Recognition of a TIR domain by a nanobody

A phenylalanine projected from a helix of the target, a TIR domain-containing protein from metagenomes, close to a largely hydrophobic strand. The starting nanobody laid its CDR2 against this ring and its CDR3 along the strand. All structures and binding outcomes described here came from computation, not experiment.

Target sequence: MNLSEGPIDIELLKRKMAGAHSLLIMLSNEYIEGMKDPEDEYHLGLNVQIQQAAKGEQDVYLLIRRPIEKDNFSLVMDMLAGSRLKTIVFFDPEDKEDTEMATRIIRFAMASWA

Starting nanobody: EVQLQASGGGFVQPGGSLRLSCAASGATLSDGSMGWFRQAPGKEREFVSAITEYPVDFHYYADSVKGRFTISRDNSKNTVYLQMNSLRAEDTATYYCAWGRAMLPGGNYPYWGQGTQVTVSS

Predicted starting complex, target first:
Amino acid sequence: MNLSEGPIDIELLKRKMAGAHSLLIMLSNEYIEGMKDPEDEYHLGLNVQIQQAAKGEQDVYLLIRRPIEKDNFSLVMDMLAGSRLKTIVFFDPEDKEDTEMATRIIRFAMASWA
Amino acid sequence: EVQLQASGGGFVQPGGSLRLSCAASGATLSDGSMGWFRQAPGKEREFVSAITEYPVDFHYYADSVKGRFTISRDNSKNTVYLQMNSLRAEDTATYYCAWGRAMLPGGNYPYWGQGTQVTVSS
């Protein structure tokens, strides 16, 4: 679930996530920097996704766009302590093998939403 | 063709230490993630530790081994290590290394080495 676009109904997001079998979280340096900014309403949803994943109730799939700063990645991994992390993919959209792997992960995660 | 060779297992007393090695050919390990898994007889294979790709080099551990095991990679030798300290009887298992382009704590790595036996007993 990518929440970088438009205003977000946080309570609806929480309800949808609580009912899902798996969580797909897409990240980049820019998204993580925005997550740190309390005035960035479009990245508040990322905080909700990470908090839901940290409950350890669902399988978690991370897609990480390259490049990613080590400190930003470590911050997210600390926040995900206790999660059922199944997969982390680092991908470059220009790399065909990375793109194919990311596509498989998205398809798997979306299938679990049905 | 990616080939992985795990080694370094053995017998050790509780509280002892071992270092496992996983050497690779056919892939540059730093271009992806190496994971360590273990399986005791009659139990499901479980995740132990993984290291992500360069330059992130994030070290990830299962809760049961955190603080006792350390993963590392020597890029000049194309080898990943698992330093196992403060070993306990419940660490007794066959240990497997695995590699792929993603970090896969869930265990779906495409390439696996043969196991190396670790036995912790008095």
């Amino acid at each position: 679930m990518n929440l970088s676009e438009g205003p977000i109904d946080i309570e609806l997001l929480k309800r949808k996530m609580a009912g899902a079998h798996s969580l797909l979280i897409m990240l980049s340096n820019e998204y993580i920097e925005g997550m740190k900014d309390p005035e960035d309403e479009y990245h508040l949803g990322l905080n909700v996704q990470i908090q839901q994943a940290a409950k350890g109730e669902q399988d978690v799939y991370l897609l990480i766009r390259r490049p990613i700063e080590k400190d930003n990645f470590s911050l997210v991994m600390d926040m995900l302590a206790g999660s059922r992390l199944k997969t982390i993919v680092f991908f470059d959209p220009e790399d065909k093998e990375d793109t194919e792997m990311a596509t498989r992960i998205i398809r798997f995660a979306m299938a679990s939403w049905a | 063709e990616v080939q992985l060779q795990a080694s370094g297992g053995g017998f050790v007393q509780p509280g002892g230490s071992l270092r496992l090695s996983c050497a690779a050919s056919g892939a540059t390990l730093s271009d992806g993630s190496m994971g360590w898994f273990r399986q005791a007889p009659g139990k499901e294979r479980e995740f132990v530790s993984a290291i992500t790709e360069y330059p992130v080099d994030f070290h990830y551990y299962a809760d049961s081994v955190k603080g006792r095991f350390t993963i590392s990679r020597d890029n000049s030798k194309n080898t990943v290590y698992l330093q196992m300290n403060s070993l306990r009887a419940e660490d007794t298992a066959t240990y497997y290394c695995a590699w792929g382009r993603a970090m896969l704590p869930g265990g779906n790595y495409p390439y696996w080495g043969q196991g190396t036996q670790v036995t912790v007993s008095s």

Residues are numbered sequentially along each chain, not by an antibody scheme. Every swap was made in the nanobody, and each mutant was built on and compared with the running best.

The first mutant carried p.Phe58Leu in CDR2, where the original ring rested on the target's Phe73, Ser74 and Met77. This was predicted to diminish binding sharply, and the mutant could not be placed reliably on the target. Leucine is hydrophobic too, but probably could not replace a broad aromatic face against the helix.

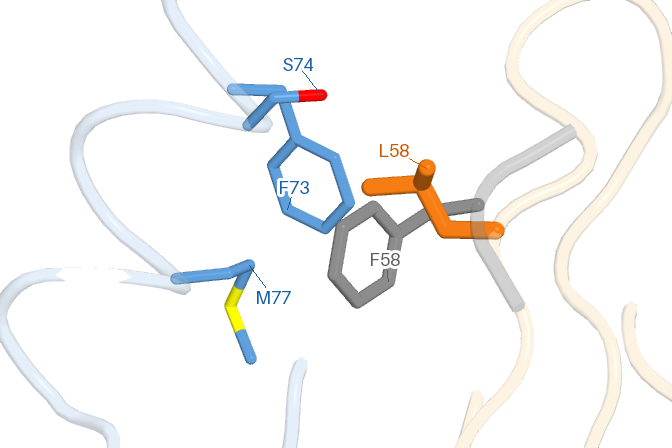
The p.Phe58Leu swap near target Phe73, Ser74 and Met77, with the old side chain gray, the new one orange and target residues blue. The close-ups each come from a single predicted structure, whose polar contacts are dashed; some don't hold up in repeat predictions, and the text doesn't count them.

In CDR3, p.Arg101Gln replaced an arginine that lay against target Glu97 and Met101 and formed salt bridges with Glu97 and Asp98. The swap was predicted to improve binding, and the mutant became the running best. Glutamine only grazed target Met101 and Ile105, while nanobody Ala102 gained contact with that isoleucine. Exposed salt bridges often barely repay the cost of shedding water, and the smaller residue may have let the loop settle closer.

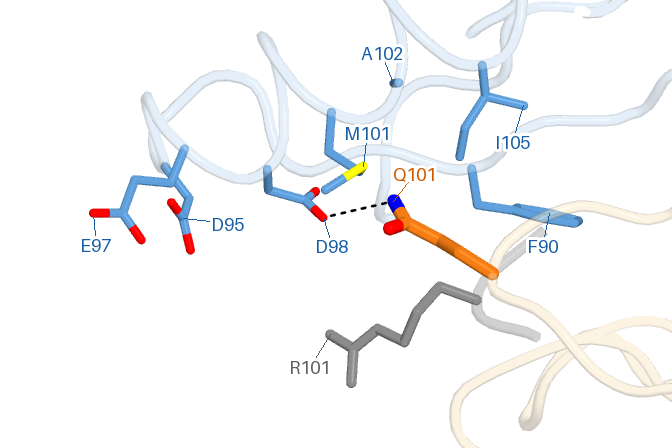
The p.Arg101Gln swap beside target Glu97, Asp98, Met101 and Ile105.

Val56 of CDR2 sat against target Phe73 and Phe90. Lengthening it with p.Val56Leu was predicted to be strongly deleterious. Leucine kept both contacts and also reached target Ile68 and Lys70, so the contacts alone did not explain the loss. The compact shape of valine may have fitted better between the rings.

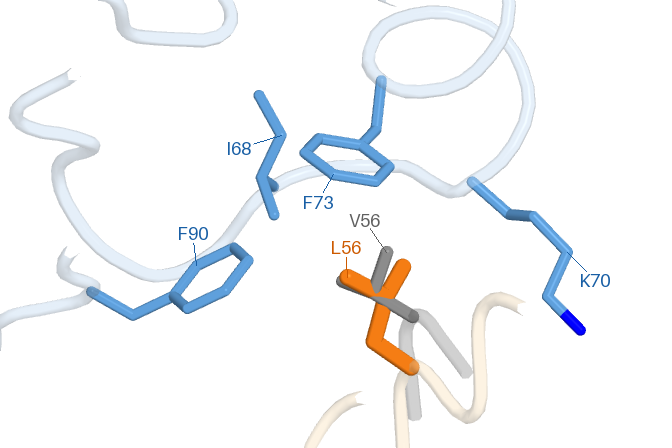
The p.Val56Leu swap among target Ile68, Lys70, Phe73 and Phe90.

The swap p.Pro105Trp altered a CDR3 proline that touched only target Lys86. It was predicted to impair binding. Tryptophan spread over target Leu85 through Ile88 and made a backbone hydrogen bond with Lys86, and nanobody Phe58 gained contact with target Ser74. However, nanobody Tyr60 lost target Leu85 and Ala102 lost target Ile105, suggesting that the bulky ring displaced its neighbors.

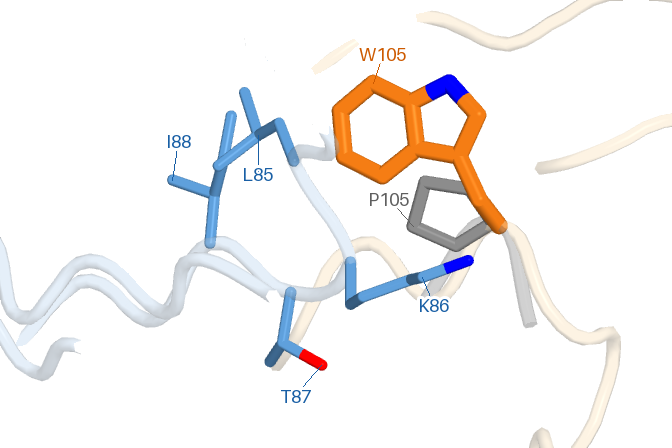
The p.Pro105Trp swap along target Leu85, Lys86, Thr87 and Ile88.

The same proline, resting on target Lys86, was exchanged in p.Pro105Ile. This mutant was predicted to boost binding and became the running best. Isoleucine packed against target Leu85 and Lys86 and formed the backbone bond with Lys86, with no losses elsewhere. Unlike proline, it has an amide hydrogen to donate, and it apparently offered this without the crowding of tryptophan.

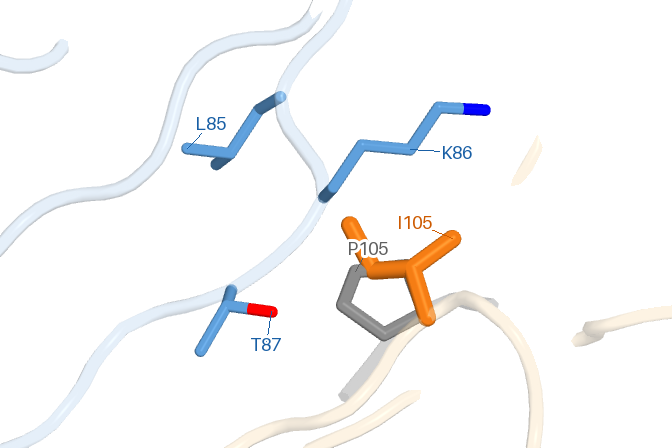
The p.Pro105Ile swap next to target Leu85, Lys86 and Thr87.

Next, p.Ala102Asp and p.Met103Leu were combined in CDR3. The alanine had touched target Val89, and the methionine had packed on target Ile88 while pairing with its backbone. The pair was predicted to be very harmful, and no dependable model of the complex emerged. A charge against a hydrophobic strand is a plausible cause, but the two swaps were not separated.

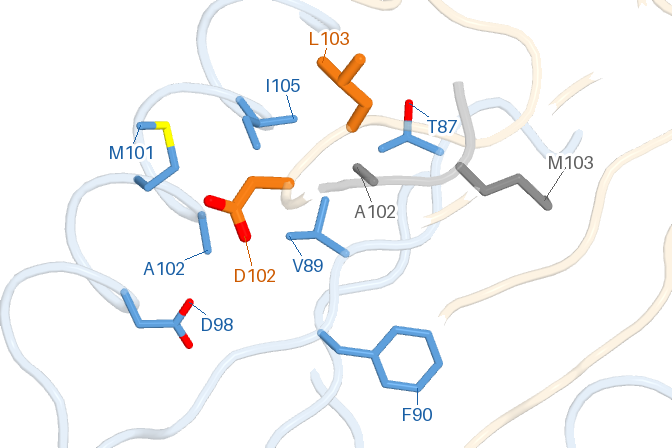
The p.Ala102Asp and p.Met103Leu mutant laid onto the earlier design's pose, near target Thr87, Val89, Phe90 and Ile105.

With p.Phe58Thr, a small polar residue replaced the CDR2 ring lying on target Phe73 and Met77. Binding was predicted to be greatly impaired, and the nanobody's position became uncertain. Threonine was presumably too short to cover this hydrophobic patch.

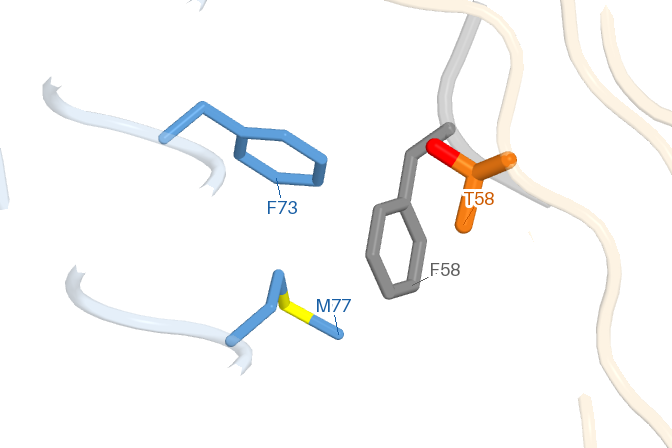
The p.Phe58Thr swap facing target Phe73 and Met77.

Another mutant joined p.Leu29Phe in CDR1, which had no lasting target contact, with p.Leu104Tyr in CDR3, where leucine touched target Thr87. Together they were predicted to be beneficial, and both entered the running best. Phe29 stayed off the target, whereas Tyr104 spanned target Thr87 and Ile105. CDR2 also shifted: Tyr54 and Pro55 met target Arg66, the tyrosine with a hydrogen bond, while Glu53 lost its salt bridge to Arg66, and both Glu53 and Thr52 left target Phe90. The longer reach of Tyr104 was a likely contributor, although neither swap was tested alone.

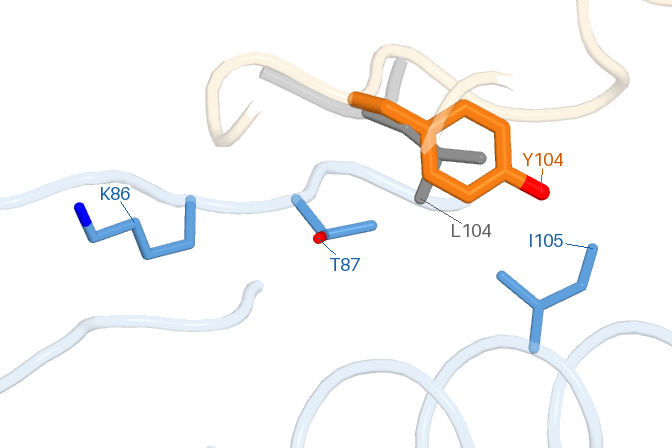
The p.Leu104Tyr swap near target Lys86, Thr87 and Ile105.

Nanobody Ile105 now packed on target Leu85, Lys86 and Ile88, besides making its backbone bond. The swap p.Ile105Glu was predicted to diminish binding severely. Glutamate kept the bond and added a salt bridge to Lys86, but the packing vanished, and the nanobody's Tyr54, Pro55 and Tyr60 each lost an interaction. An ion pair seemed a poor substitute for hydrophobic cover.

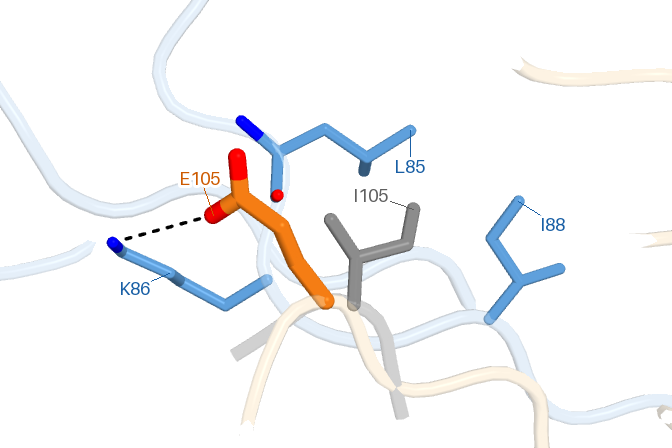
The p.Ile105Glu swap by target Leu85, Lys86 and Ile88.

In p.Ile105Met, a flexible chain replaced the same isoleucine on target Leu85, Lys86 and Ile88. This was predicted to be deleterious. Methionine preserved every contact and added target Thr87, leaving no obvious explanation. Ordering a long, unbranched side chain may have cost more than the extra contact returned.

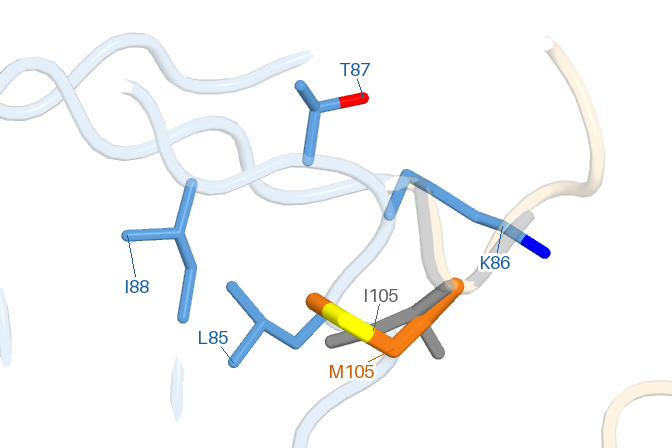
The p.Ile105Met swap against target Leu85, Lys86, Thr87 and Ile88.

The swaps p.Tyr54Lys and p.Gly106Gln came together. The CDR2 tyrosine had packed on and hydrogen-bonded to target Arg66, and the CDR3 glycine had bonded to the backbone of target Lys86. The combination was predicted to impair binding. Gln106 retained that bond, packed on Lys86 and added hydrogen bonds to target Tyr61 and the backbone of target Ala109, but Lys54 found no steady partner. Repulsion from Arg66 may have outweighed those gains, though either swap could have been responsible.

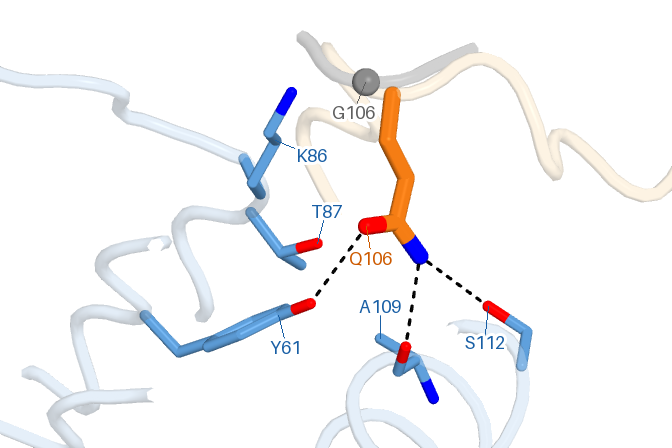
The p.Gly106Gln swap among target Tyr61, Lys86, Ala109 and Ser112.

Two tyrosines entered CDR3 with p.Met103Tyr and p.Gly106Tyr, replacing residues that paired with the backbones of target Ile88 and Lys86, respectively. The mutant was predicted to be highly deleterious and had no trustworthy binding pose. One or both rings may have been too large for a loop lying so close to the strand.

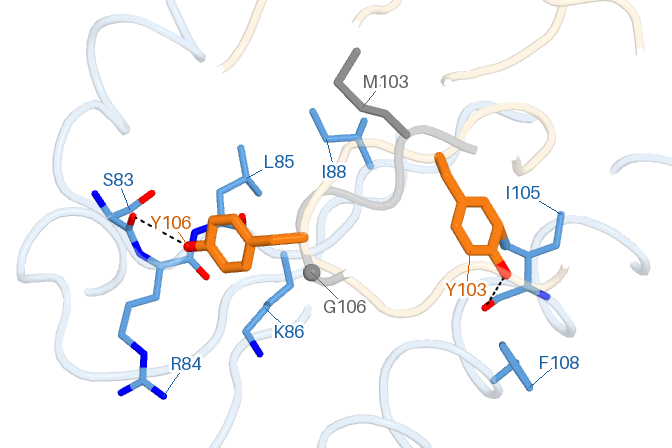
The p.Met103Tyr and p.Gly106Tyr swaps near target Leu85, Lys86, Ile88 and Phe108.

Trimming the nanobody side chain that covered target Leu85, Lys86 and Ile88, through p.Ile105Ala, was predicted to diminish binding greatly. Alanine kept only the backbone bond. In CDR2, Tyr54 gave up its hydrogen bond to target Arg66 and reached target Ile68 and Phe90, while Pro55 and Val56 each lost a contact. The backbone bond apparently needed side-chain packing to support it.

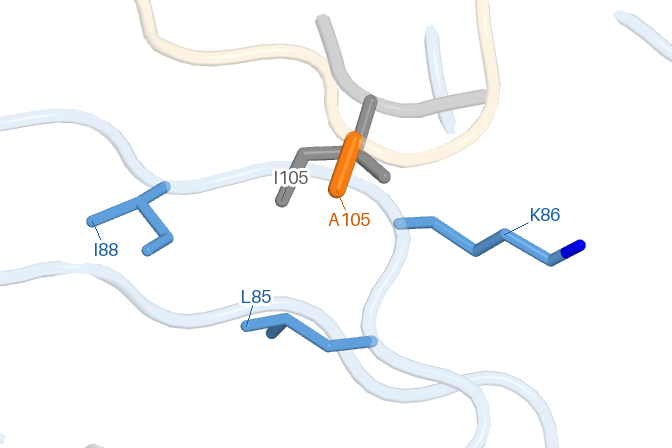
The p.Ile105Ala swap beside target Leu85, Lys86 and Ile88.

The swap p.Tyr54Trp enlarged the CDR2 ring that lay on target Arg66 and hydrogen-bonded to it. It was predicted to be neutral, and the running best was retained. Tryptophan kept the packing without the bond, suggesting that an aromatic face against the arginine mattered more than the hydroxyl.

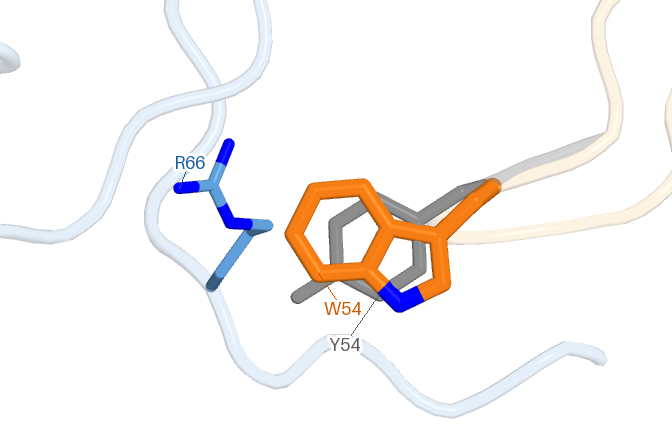
The p.Tyr54Trp swap against target Arg66.

One mutant paired p.Pro55Tyr, at a CDR2 proline touching target Arg66, Ile68 and Phe90, with p.Ile105Val, at the isoleucine on target Leu85, Lys86 and Ile88. It was predicted to be markedly harmful. Tyr55 kept Arg66 and bonded to the Ile68 backbone but no longer packed on Ile68 or Phe90, and Val105 lost its packing on Lys86. Nanobody Val56 left target Phe73, and Phe58 traded target Met77 for Ile68 and Lys70. This reseating of CDR2 may have been costly, but the blame could not be assigned to one swap.

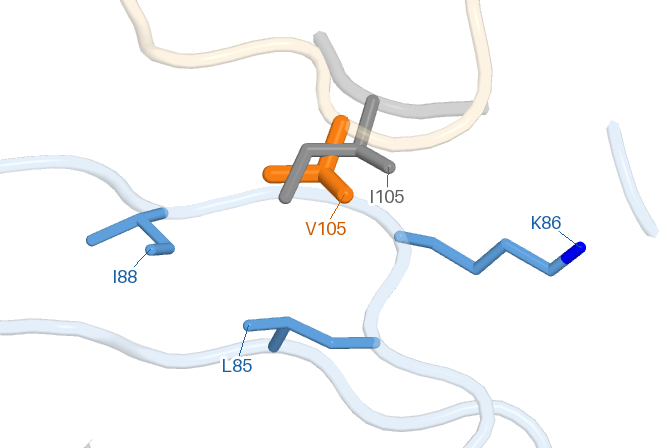
The p.Ile105Val swap near target Leu85, Lys86 and Ile88.

At the CDR3 tyrosine spanning target Thr87 and Ile105, p.Tyr104Val was predicted to impair binding substantially. Valine merely brushed target Lys86 and Thr87, while nanobody Tyr60 lost target Met77 and nanobody Ile105 lost target Ile88. This position appeared to need enough length to reach from the strand to the adjacent helix.

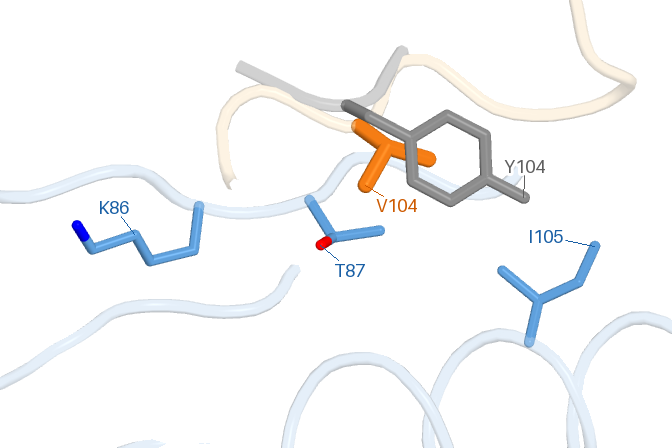
The p.Tyr104Val swap by target Lys86, Thr87 and Ile105.

The swap p.Phe58Ser removed the CDR2 ring from target Phe73 and Met77. It was predicted to be severely deleterious. Serine scarcely reached Phe73, and the neighboring loop residues rearranged much as they had with p.Ile105Ala. As with leucine and threonine, the missing aromatic surface was the likely cause.

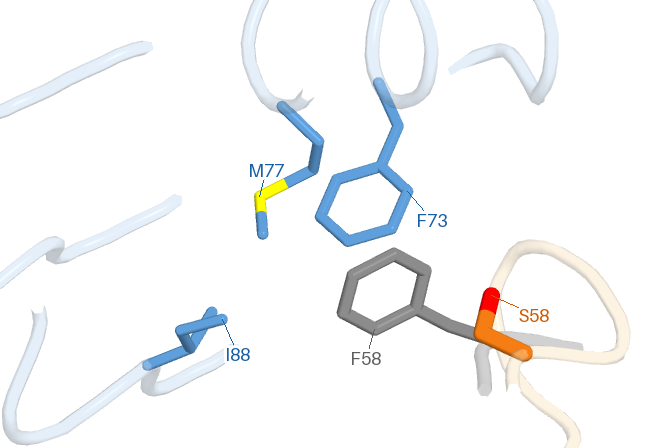
The p.Phe58Ser swap near target Phe73, Met77 and Ile88.

The best design overall carried p.Leu29Phe, p.Arg101Gln, p.Leu104Tyr and p.Pro105Ile. It was predicted to bind far better than the starting nanobody, with a confidently modelled interface.

Final nanobody: EVQLQASGGGFVQPGGSLRLSCAASGATFSDGSMGWFRQAPGKEREFVSAITEYPVDFHYYADSVKGRFTISRDNSKNTVYLQMNSLRAEDTATYYCAWGQAMYIGGNYPYWGQGTQVTVSS

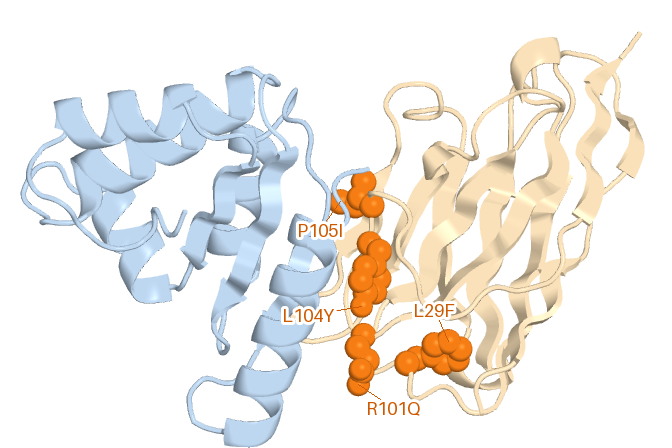
The final complex, with the target pale blue, the nanobody pale orange and the side chains that differ from the start as orange spheres.

The predictions favored a binder that gripped two neighboring surfaces. In CDR2, they favored phenylalanine at 58 on target Phe73 and Met77, compact valine at 56 against target Phe73 and Phe90, and an aromatic residue at 54 on target Arg66. In CDR3, they favored backbone pairing with target Lys86 and Ile88, supported by isoleucine at 105 and by tyrosine at 104 reaching target Ile105, with neutral glutamine preferred to arginine at 101. Pro55, Ala102, Met103 and Gly106 of the nanobody seemed safest left alone, although they were changed only in double mutants. The predictions argued against shrinking positions 58, 104 or 105, enlarging 56 or 105, and trading hydrophobic packing for a salt bridge. On this target, close fit appeared to count for more than additional contacts.